Designing a nanobody against a phage gp6-like connector protein

The target, a gp6-like head-tail connector protein from Bacillus: MLEEVKRYLRIDGDEEDQDIESFINTAKQDLIDAGVNENRLVTDLGKTAIKIIVGSLYDGEESKLSKTLLNIITKLKYCGEAP

The starting nanobody: DVQLVESGGGLVQAGGSLRVSCAASGRTSRIYLMGWFRQAPGKEREFVAAIRWSGGSTYYADSVKGRFTISRDSAKNTVYLQMNSLKPEDTAVYYCAASRFLTDDMSYREIIVSYWGQGTQVTVSS

Predicted structure:
Amino acid sequence: MLEEVKRYLRIDGDEEDQDIESFINTAKQDLIDAGVNENRLVTDLGKTAIKIIVGSLYDGEESKLSKTLLNIITKLKYCGEAP
Amino acid sequence: DVQLVESGGGLVQAGGSLRVSCAASGRTSRIYLMGWFRQAPGKEREFVAAIRWSGGSTYYADSVKGRFTISRDSAKNTVYLQMNSLKPEDTAVYYCAASRFLTDDMSYREIIVSYWGQGTQVTVSS
């Protein structure tokens, strides 16, 4: 996940790896706390949500969530409910 | 990670007033929105009011607009709901809610709640 997030954010080098891992863990926990099943976090949709949240944490713009992120979270919470 | 504790519920006569409060504790630094939902017996939980932690913008369901006022004390990490002109249909369990996700949209149907309180009963008698 770390390397995927670094590519998304266009980060070169390893100097920020620990901070980025901390942001990834924060994003995962925020999604779980909001009711997303942990098993959904490894899906492409789950990874997209994580990348968006980490980008916000990395830039320090925590008050500006997109409608796109809200729609992704809603799909993660309710799509994939079996059977 | 975040605990929400409601207080101030009770029994009140129609036309009366009641104030409920919710104290947040734990890792509160990334809570951007706090508010209230309510659930009457046999009904779905519904939005009542919310307040942005930064800037203090407030939002109300149409059914309570003009009667209820949400406010905050940032020093105490506490949100208040002043409920005036209470009606029997306001009878419900009132739940405090907090969100780590803030929407740009003024519609509160898109609020993603991260943490819920245990609820406080408000009963309005005729």

The site combines helical target residues, among them acidic Asp30 and Asp33 and nonpolar Ala34, Ile53, Leu70 and Ile73, with a loop running from Glu62 to Leu65. Numbering is sequential along each chain and follows no antibody scheme. Every structure here, and every verdict on binding, comes from computation rather than measurement. Each candidate makes replacements in the reference, the best nanobody so far, and is compared with it.

1. Would tyrosine in place of Asp104 and glutamate in place of Asp105, both in CDR3, disrupt binding? Result: No, predicted binding looks undisturbed. Asp104 only grazes target Lys64 and Leu65, while the tyrosine rests against Lys64. Asp105 brushes target Lys67, and the glutamate finds no lasting partner. Both positions seem peripheral, and the reference stands.

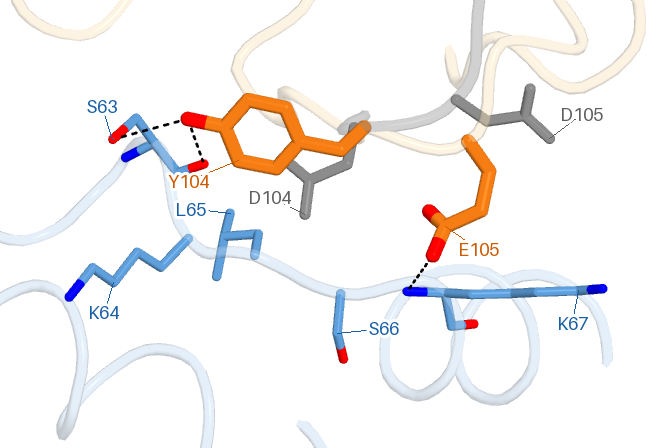
Tyrosine and glutamate in place of Asp104 and Asp105 near target Lys64, Leu65 and Lys67, with old side chains gray, new ones orange and target residues blue. These views use one predicted model apiece and draw its polar contacts as dashes; only those that persist from model to model count as bonds in the text.

2. Before tryptophan in place of CDR3's Phe101 goes on an order sheet, does it hurt binding? Result: Yes, predicted binding suffers. Phe101 lies against target Asp30, Ile53, Leu65 and Ile73, a largely nonpolar patch suited to an aromatic ring. The candidate has no reliable bound arrangement, so contacts cannot show why the larger ring fails in this setting. Phenylalanine stays.

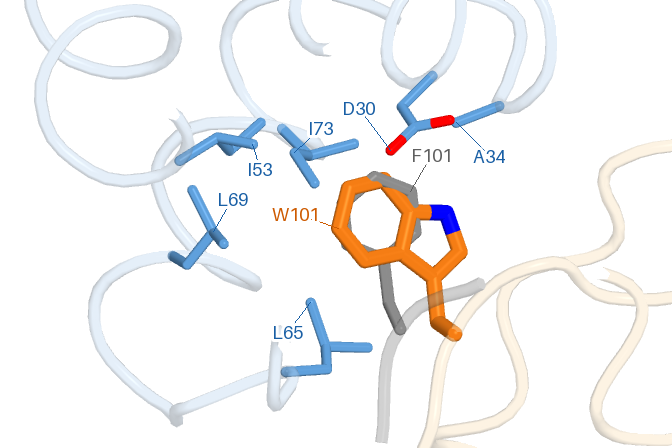
Tryptophan in place of Phe101, with target Asp30, Ile53, Leu65 and Ile73.

3. With phenylalanine in place of Tyr32 in CDR1, and valines in place of Leu102 and Ile111 in CDR3, is the candidate a poorer binder? Result: No, it is predicted to be about equivalent. Phe32 keeps tyrosine's contact with target Glu62 and adds Ser63. Leu102 hardly meets the target loop, whereas Val102 touches Lys64 and forms backbone hydrogen bonds with Ser63 and Leu65. Val111, unlike Ile111, engages target Leu70 and Lys77. These added contacts bring no clear gain, and nothing is carried forward.

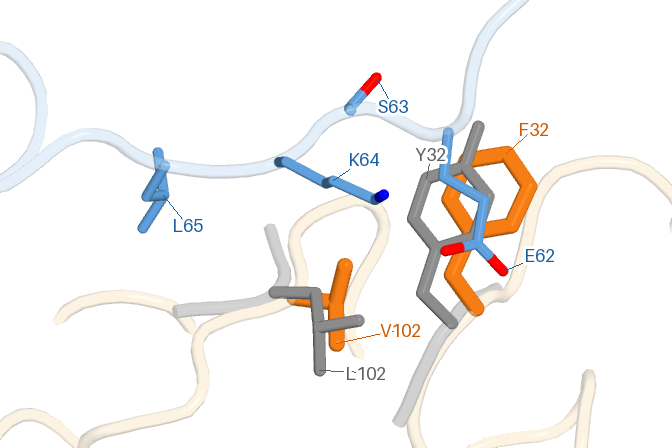
Valine in place of Leu102 and phenylalanine in place of Tyr32, beside target Glu62 to Leu65.

4. Can proline in place of Tyr32 be regarded as beneficial? Result: No, it is predicted to be detrimental. The tyrosine leans on target Glu62, and the proline candidate cannot be placed with confidence. Losing the ring or constraining CDR1 may be costly in this reference, which is retained.

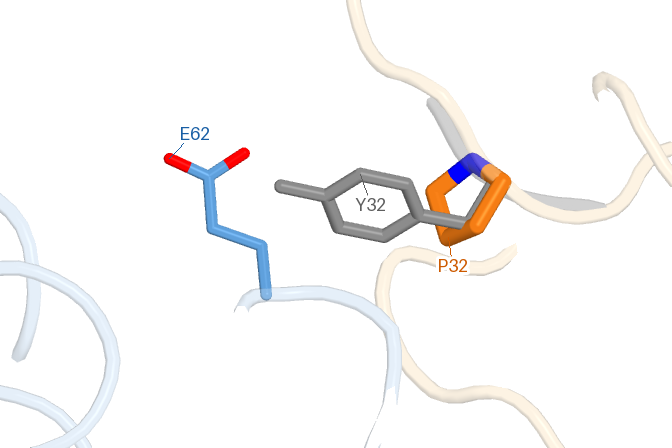
Proline in place of Tyr32, overlaid on the earlier pose near target Glu62.

5. What do leucine in place of Phe101 and lysine in place of Tyr115, both in CDR3, do to affinity? Result: Predicted affinity decreases. The pair removes the ring on the nonpolar patch and the tyrosine that touches and hydrogen-bonds to target Asp33. No dependable complex emerges, although lysine could in principle pair with aspartate. The blame cannot be divided, and both are dropped.

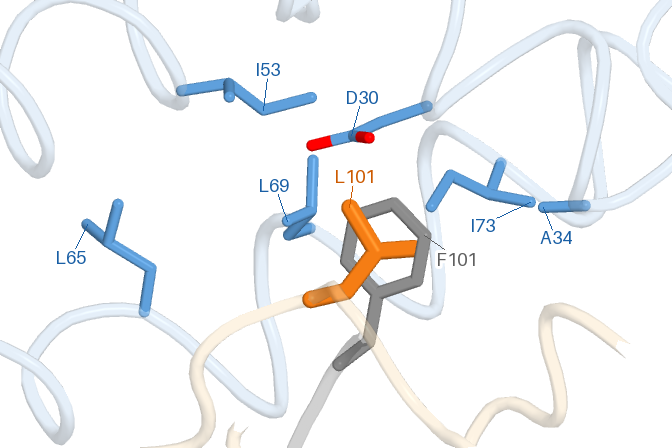
Leucine in place of Phe101, with target Ile53, Leu65 and Ile73.

6. Is binding lower or higher with tryptophan in place of Arg109 in CDR3? Result: Higher, by prediction. Neither side chain holds a steady contact with the target. Elsewhere, binder Arg100 gains a salt bridge to target Asp33, binder Ser114 settles against that same aspartate, and binder Ile111 gains a backbone hydrogen bond to target Lys77. The effect is probably indirect, perhaps through the shape of CDR3. This candidate becomes the reference.

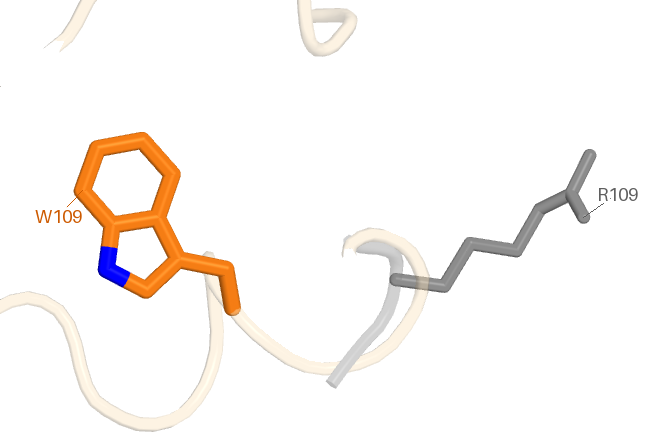
Tryptophan in place of Arg109, with the old binder overlaid on the new pose and no target residue near enough to draw.

7. Would lysine in place of Arg30 in CDR1 disrupt binding? Result: Yes, predicted binding is severely disrupted. The arginine forms a salt bridge with target Asp30, and with lysine the binder's position becomes uncertain. Since the charge is unchanged, arginine's reach and broad hydrogen-bonding tip probably matter. Arginine stays.

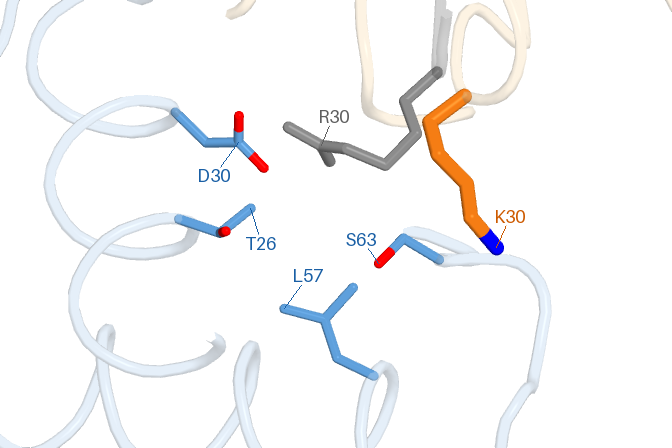
Lysine in place of Arg30, with target Thr26, Asp30, Leu57 and Ser63.

8. If asparagine in place of Tyr32 is up for ordering, should weaker binding be expected? Result: Yes, predicted binding weakens. Tyrosine's contact with target Glu62 gives way to an unsettled complex. A short amide may not cover that loop as the ring does here, and the reference is unchanged.

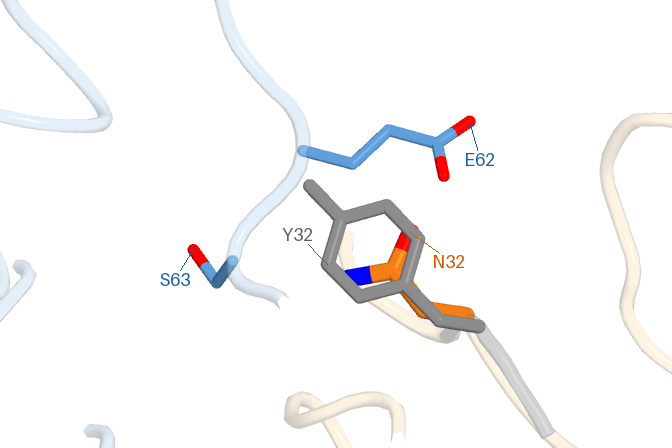
Asparagine in place of Tyr32, near target Glu62 and Ser63.

9. Does isoleucine in place of Leu102 make a poorer binder than the reference? Result: No, an equivalent one in the model. Leucine now touches target Glu62, Ser63 and Lys64 and bonds backbone to backbone with Leu65. Isoleucine keeps the Lys64 contact and the Leu65 bond, and also bonds to the backbone of Ser63. Main-chain pairing could explain why similar side chains are interchangeable. Leucine stays.

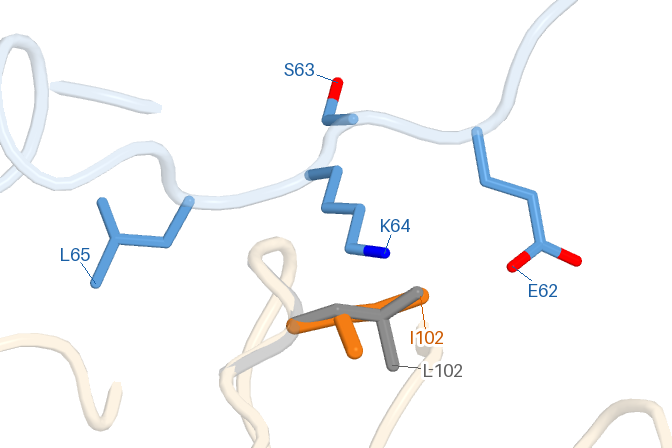
Isoleucine in place of Leu102, along target Glu62 to Leu65.

10. Is asparagine in place of Tyr115 beneficial for engaging the target? Result: No, it is computed to be harmful. Tyrosine both rests on target Asp33 and hydrogen-bonds to it, while the asparagine candidate yields no trustworthy pose. Asparagine can donate a hydrogen bond but probably lacks the reach and surface needed. Tyrosine is kept.

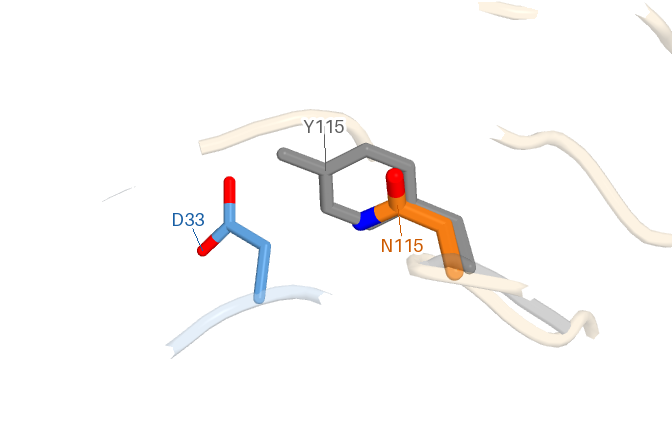
Asparagine in place of Tyr115, beside target Asp33.

11. How does valine in place of Phe101 affect affinity? Result: Predicted affinity falls sharply. In this reference the ring covers target Asp30, Ala34, Ile53 and Ile73, and with valine no convincing complex forms. A small branched side chain probably leaves the patch unfilled, so being nonpolar is not enough. The reference stands.

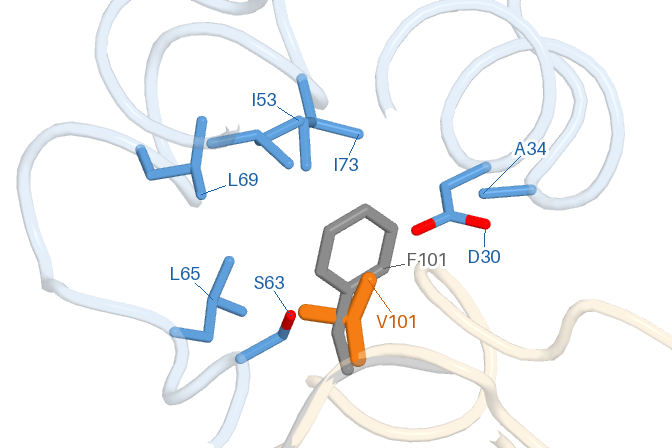
Valine in place of Phe101, overlaid on the earlier pose with target Asp30, Ala34, Ile53 and Ile73.

12. Is binding lower or higher with valine in place of Phe101, proline in place of Trp109 and asparagine in place of Ser114, all in CDR3? Result: Much lower, by prediction. The ring on the patch, the noncontacting tryptophan and the serine against target Asp33 all go, and the pose is again unreliable. Valine alone is already very damaging, so little can be said of the other replacements. None is kept.

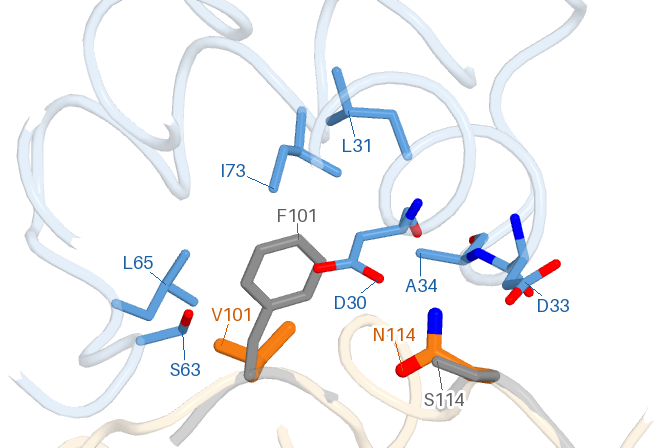
Valine in place of Phe101 and asparagine in place of Ser114, overlaid on the earlier pose with target Asp30, Asp33, Ala34 and Ile73.

13. Would tryptophan in place of Phe101 disrupt binding in the present reference? Result: No, it enhances predicted binding. Tryptophan keeps phenylalanine's contacts with target Asp30, Ala34, Ile53 and Ile73 and extends to Leu65. Binder Arg30 gains a salt bridge and binder Tyr32 a hydrogen bond, both to target Glu62, though binder Ile112 leaves target Ile73. Candidate 2 differs only in having Arg109, so Trp109 may arrange CDR3 to accommodate the larger ring. This is the new reference.

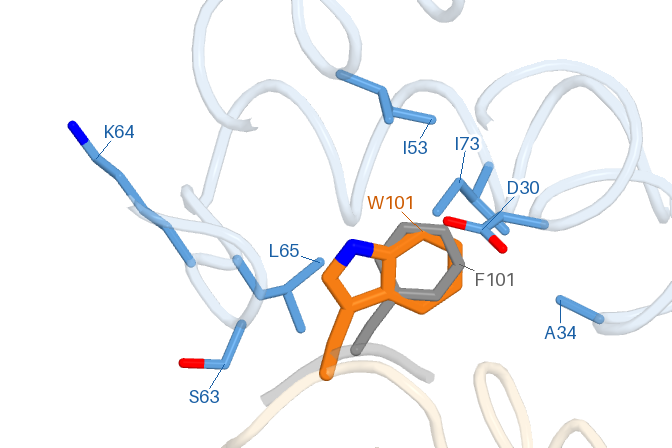
Tryptophan in place of Phe101, with target Asp30, Ala34, Ile53, Leu65 and Ile73.

14. Before an order goes out, is there harm in proline in place of Tyr32, with aspartate in place of Leu102 and lysine in place of Tyr108 in CDR3? Result: No, the set is predicted to help. Proline gives up tyrosine's hold on target Glu62 but still touches Ser63. Aspartate loses leucine's packing on Ser63 yet keeps the backbone bond, and lysine lies against target Leu70 as tyrosine does. Binder Arg30 gains a hydrogen bond to the backbone of target Glu62, perhaps compensating for Tyr32, and Trp101 reaches target Leu31. Proline hurts in candidate 4, so context matters, but no single replacement can take the credit. All three enter the reference.

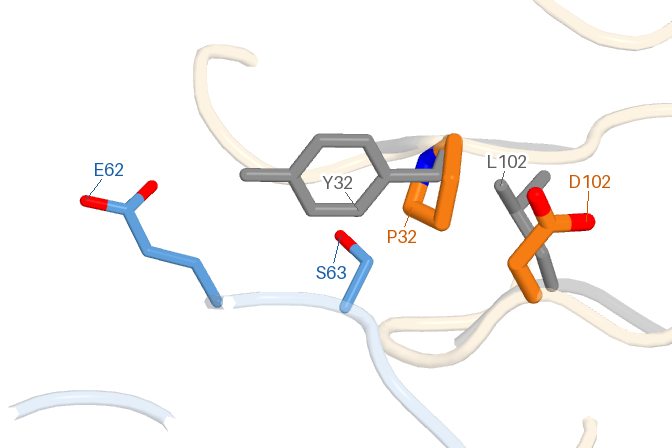
Proline in place of Tyr32 and aspartate in place of Leu102, near target Glu62 and Ser63.

15. With isoleucine in place of Thr103 and phenylalanine in place of Met106, both in CDR3, is the candidate a poorer binder? Result: No, it is predicted to be a better one. Threonine only skims target Leu65, whereas isoleucine packs against it, a natural nonpolar match. Neither residue at 106 makes steady contact, and Trp101 loses target Leu31. The Leu65 contact is a plausible cause, though it is not tested alone. Both replacements are carried forward.

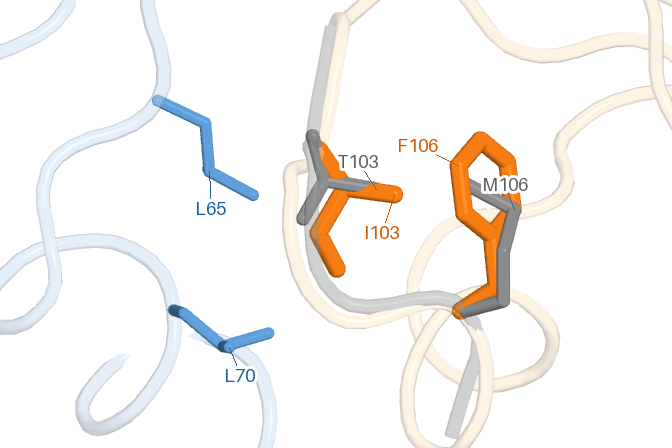
Isoleucine in place of Thr103 and phenylalanine in place of Met106, with target Leu65 and Leu70.

16. Can phenylalanine in place of Asp102, with isoleucines in place of Glu110 and Ser114, all in CDR3, be regarded as beneficial? Result: No, the set is predicted to be highly detrimental. Phe102 keeps the backbone bond to target Ser63, adds one to Leu65, and packs on Ser63 and Lys64. Ile110 loses glutamate's faint touch on target Lys77, while Ile114 spreads from target Asp33 to Ala34. Binder Arg100 and Asp104 gain salt bridges to target Asp30 and Lys64, respectively, but binder Tyr115 loses its hold on target Asp33. Crowding by Ile114 might cause that loss, which may outweigh the gains. The reference stands.

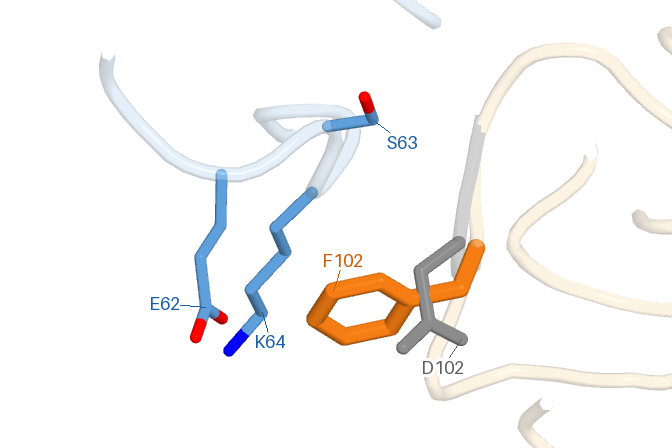
Phenylalanine in place of Asp102, beside target Glu62, Ser63 and Lys64.

17. What happens to affinity with threonine in place of Pro32, and leucines in place of Arg100 and Ile103 in CDR3? Result: Predicted affinity decreases. Thr32 still touches target Ser63, and Leu100 still touches target Asp30, though without a positive charge to complement it. Leu103 loses the packing on target Leu65 and merely brushes Lys64 and Leu70. The lost charge or packing may be responsible, despite new contacts from binder Asp102 and Asp104 to the target loop. None is adopted.

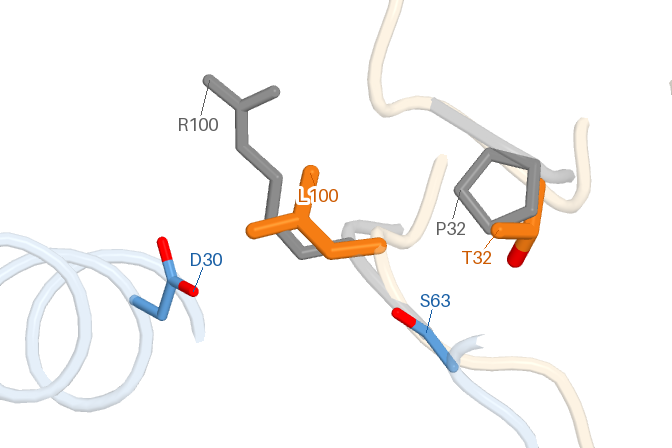
Leucine in place of Arg100 and threonine in place of Pro32, with target Asp30 and Ser63.

The best design is candidate 15, which carries Pro32, Trp101, Asp102, Ile103, Phe106, Lys108 and Trp109. It has a confidently modelled interface and is predicted to bind far better than the starting nanobody.

Its sequence: DVQLVESGGGLVQAGGSLRVSCAASGRTSRIPLMGWFRQAPGKEREFVAAIRWSGGSTYYADSVKGRFTISRDSAKNTVYLQMNSLKPEDTAVYYCAASRWDIDDFSKWEIIVSYWGQGTQVTVSS

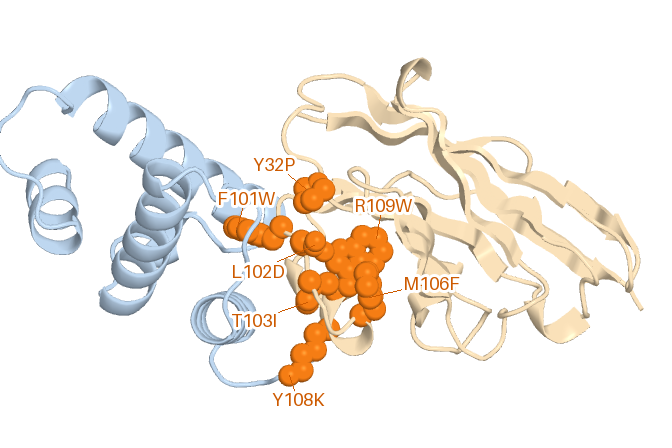
The final complex, with the target pale blue, the binder pale orange and side chains that differ from the start as orange spheres.

The predictions favor a large aromatic residue at binder position 101, over target Ala34, Ile53, Leu65 and Ile73, with tryptophan preferred once Trp109 is present. Around it, the best design sets isoleucines at 103, 111 and 112 against target Leu65, Leu70 and Ile73. For the target's acidic residues, the predictions favor arginine at binder position 30, bridging Asp30 and Glu62, and tyrosine at 115, bonded to Asp33. Keeping Arg100 and a small Ser114 looks prudent, though neither is tested alone. Position 102 pairs with the target loop through its backbone and accepts several side chains, while the choice at 32 depends on context.

The predictions argue against a small side chain at 101, lysine at 30 and giving up Tyr115. They also caution against judging a candidate by added contacts alone, since a residue away from the target can improve a design and a set of new contacts can accompany a much worse one.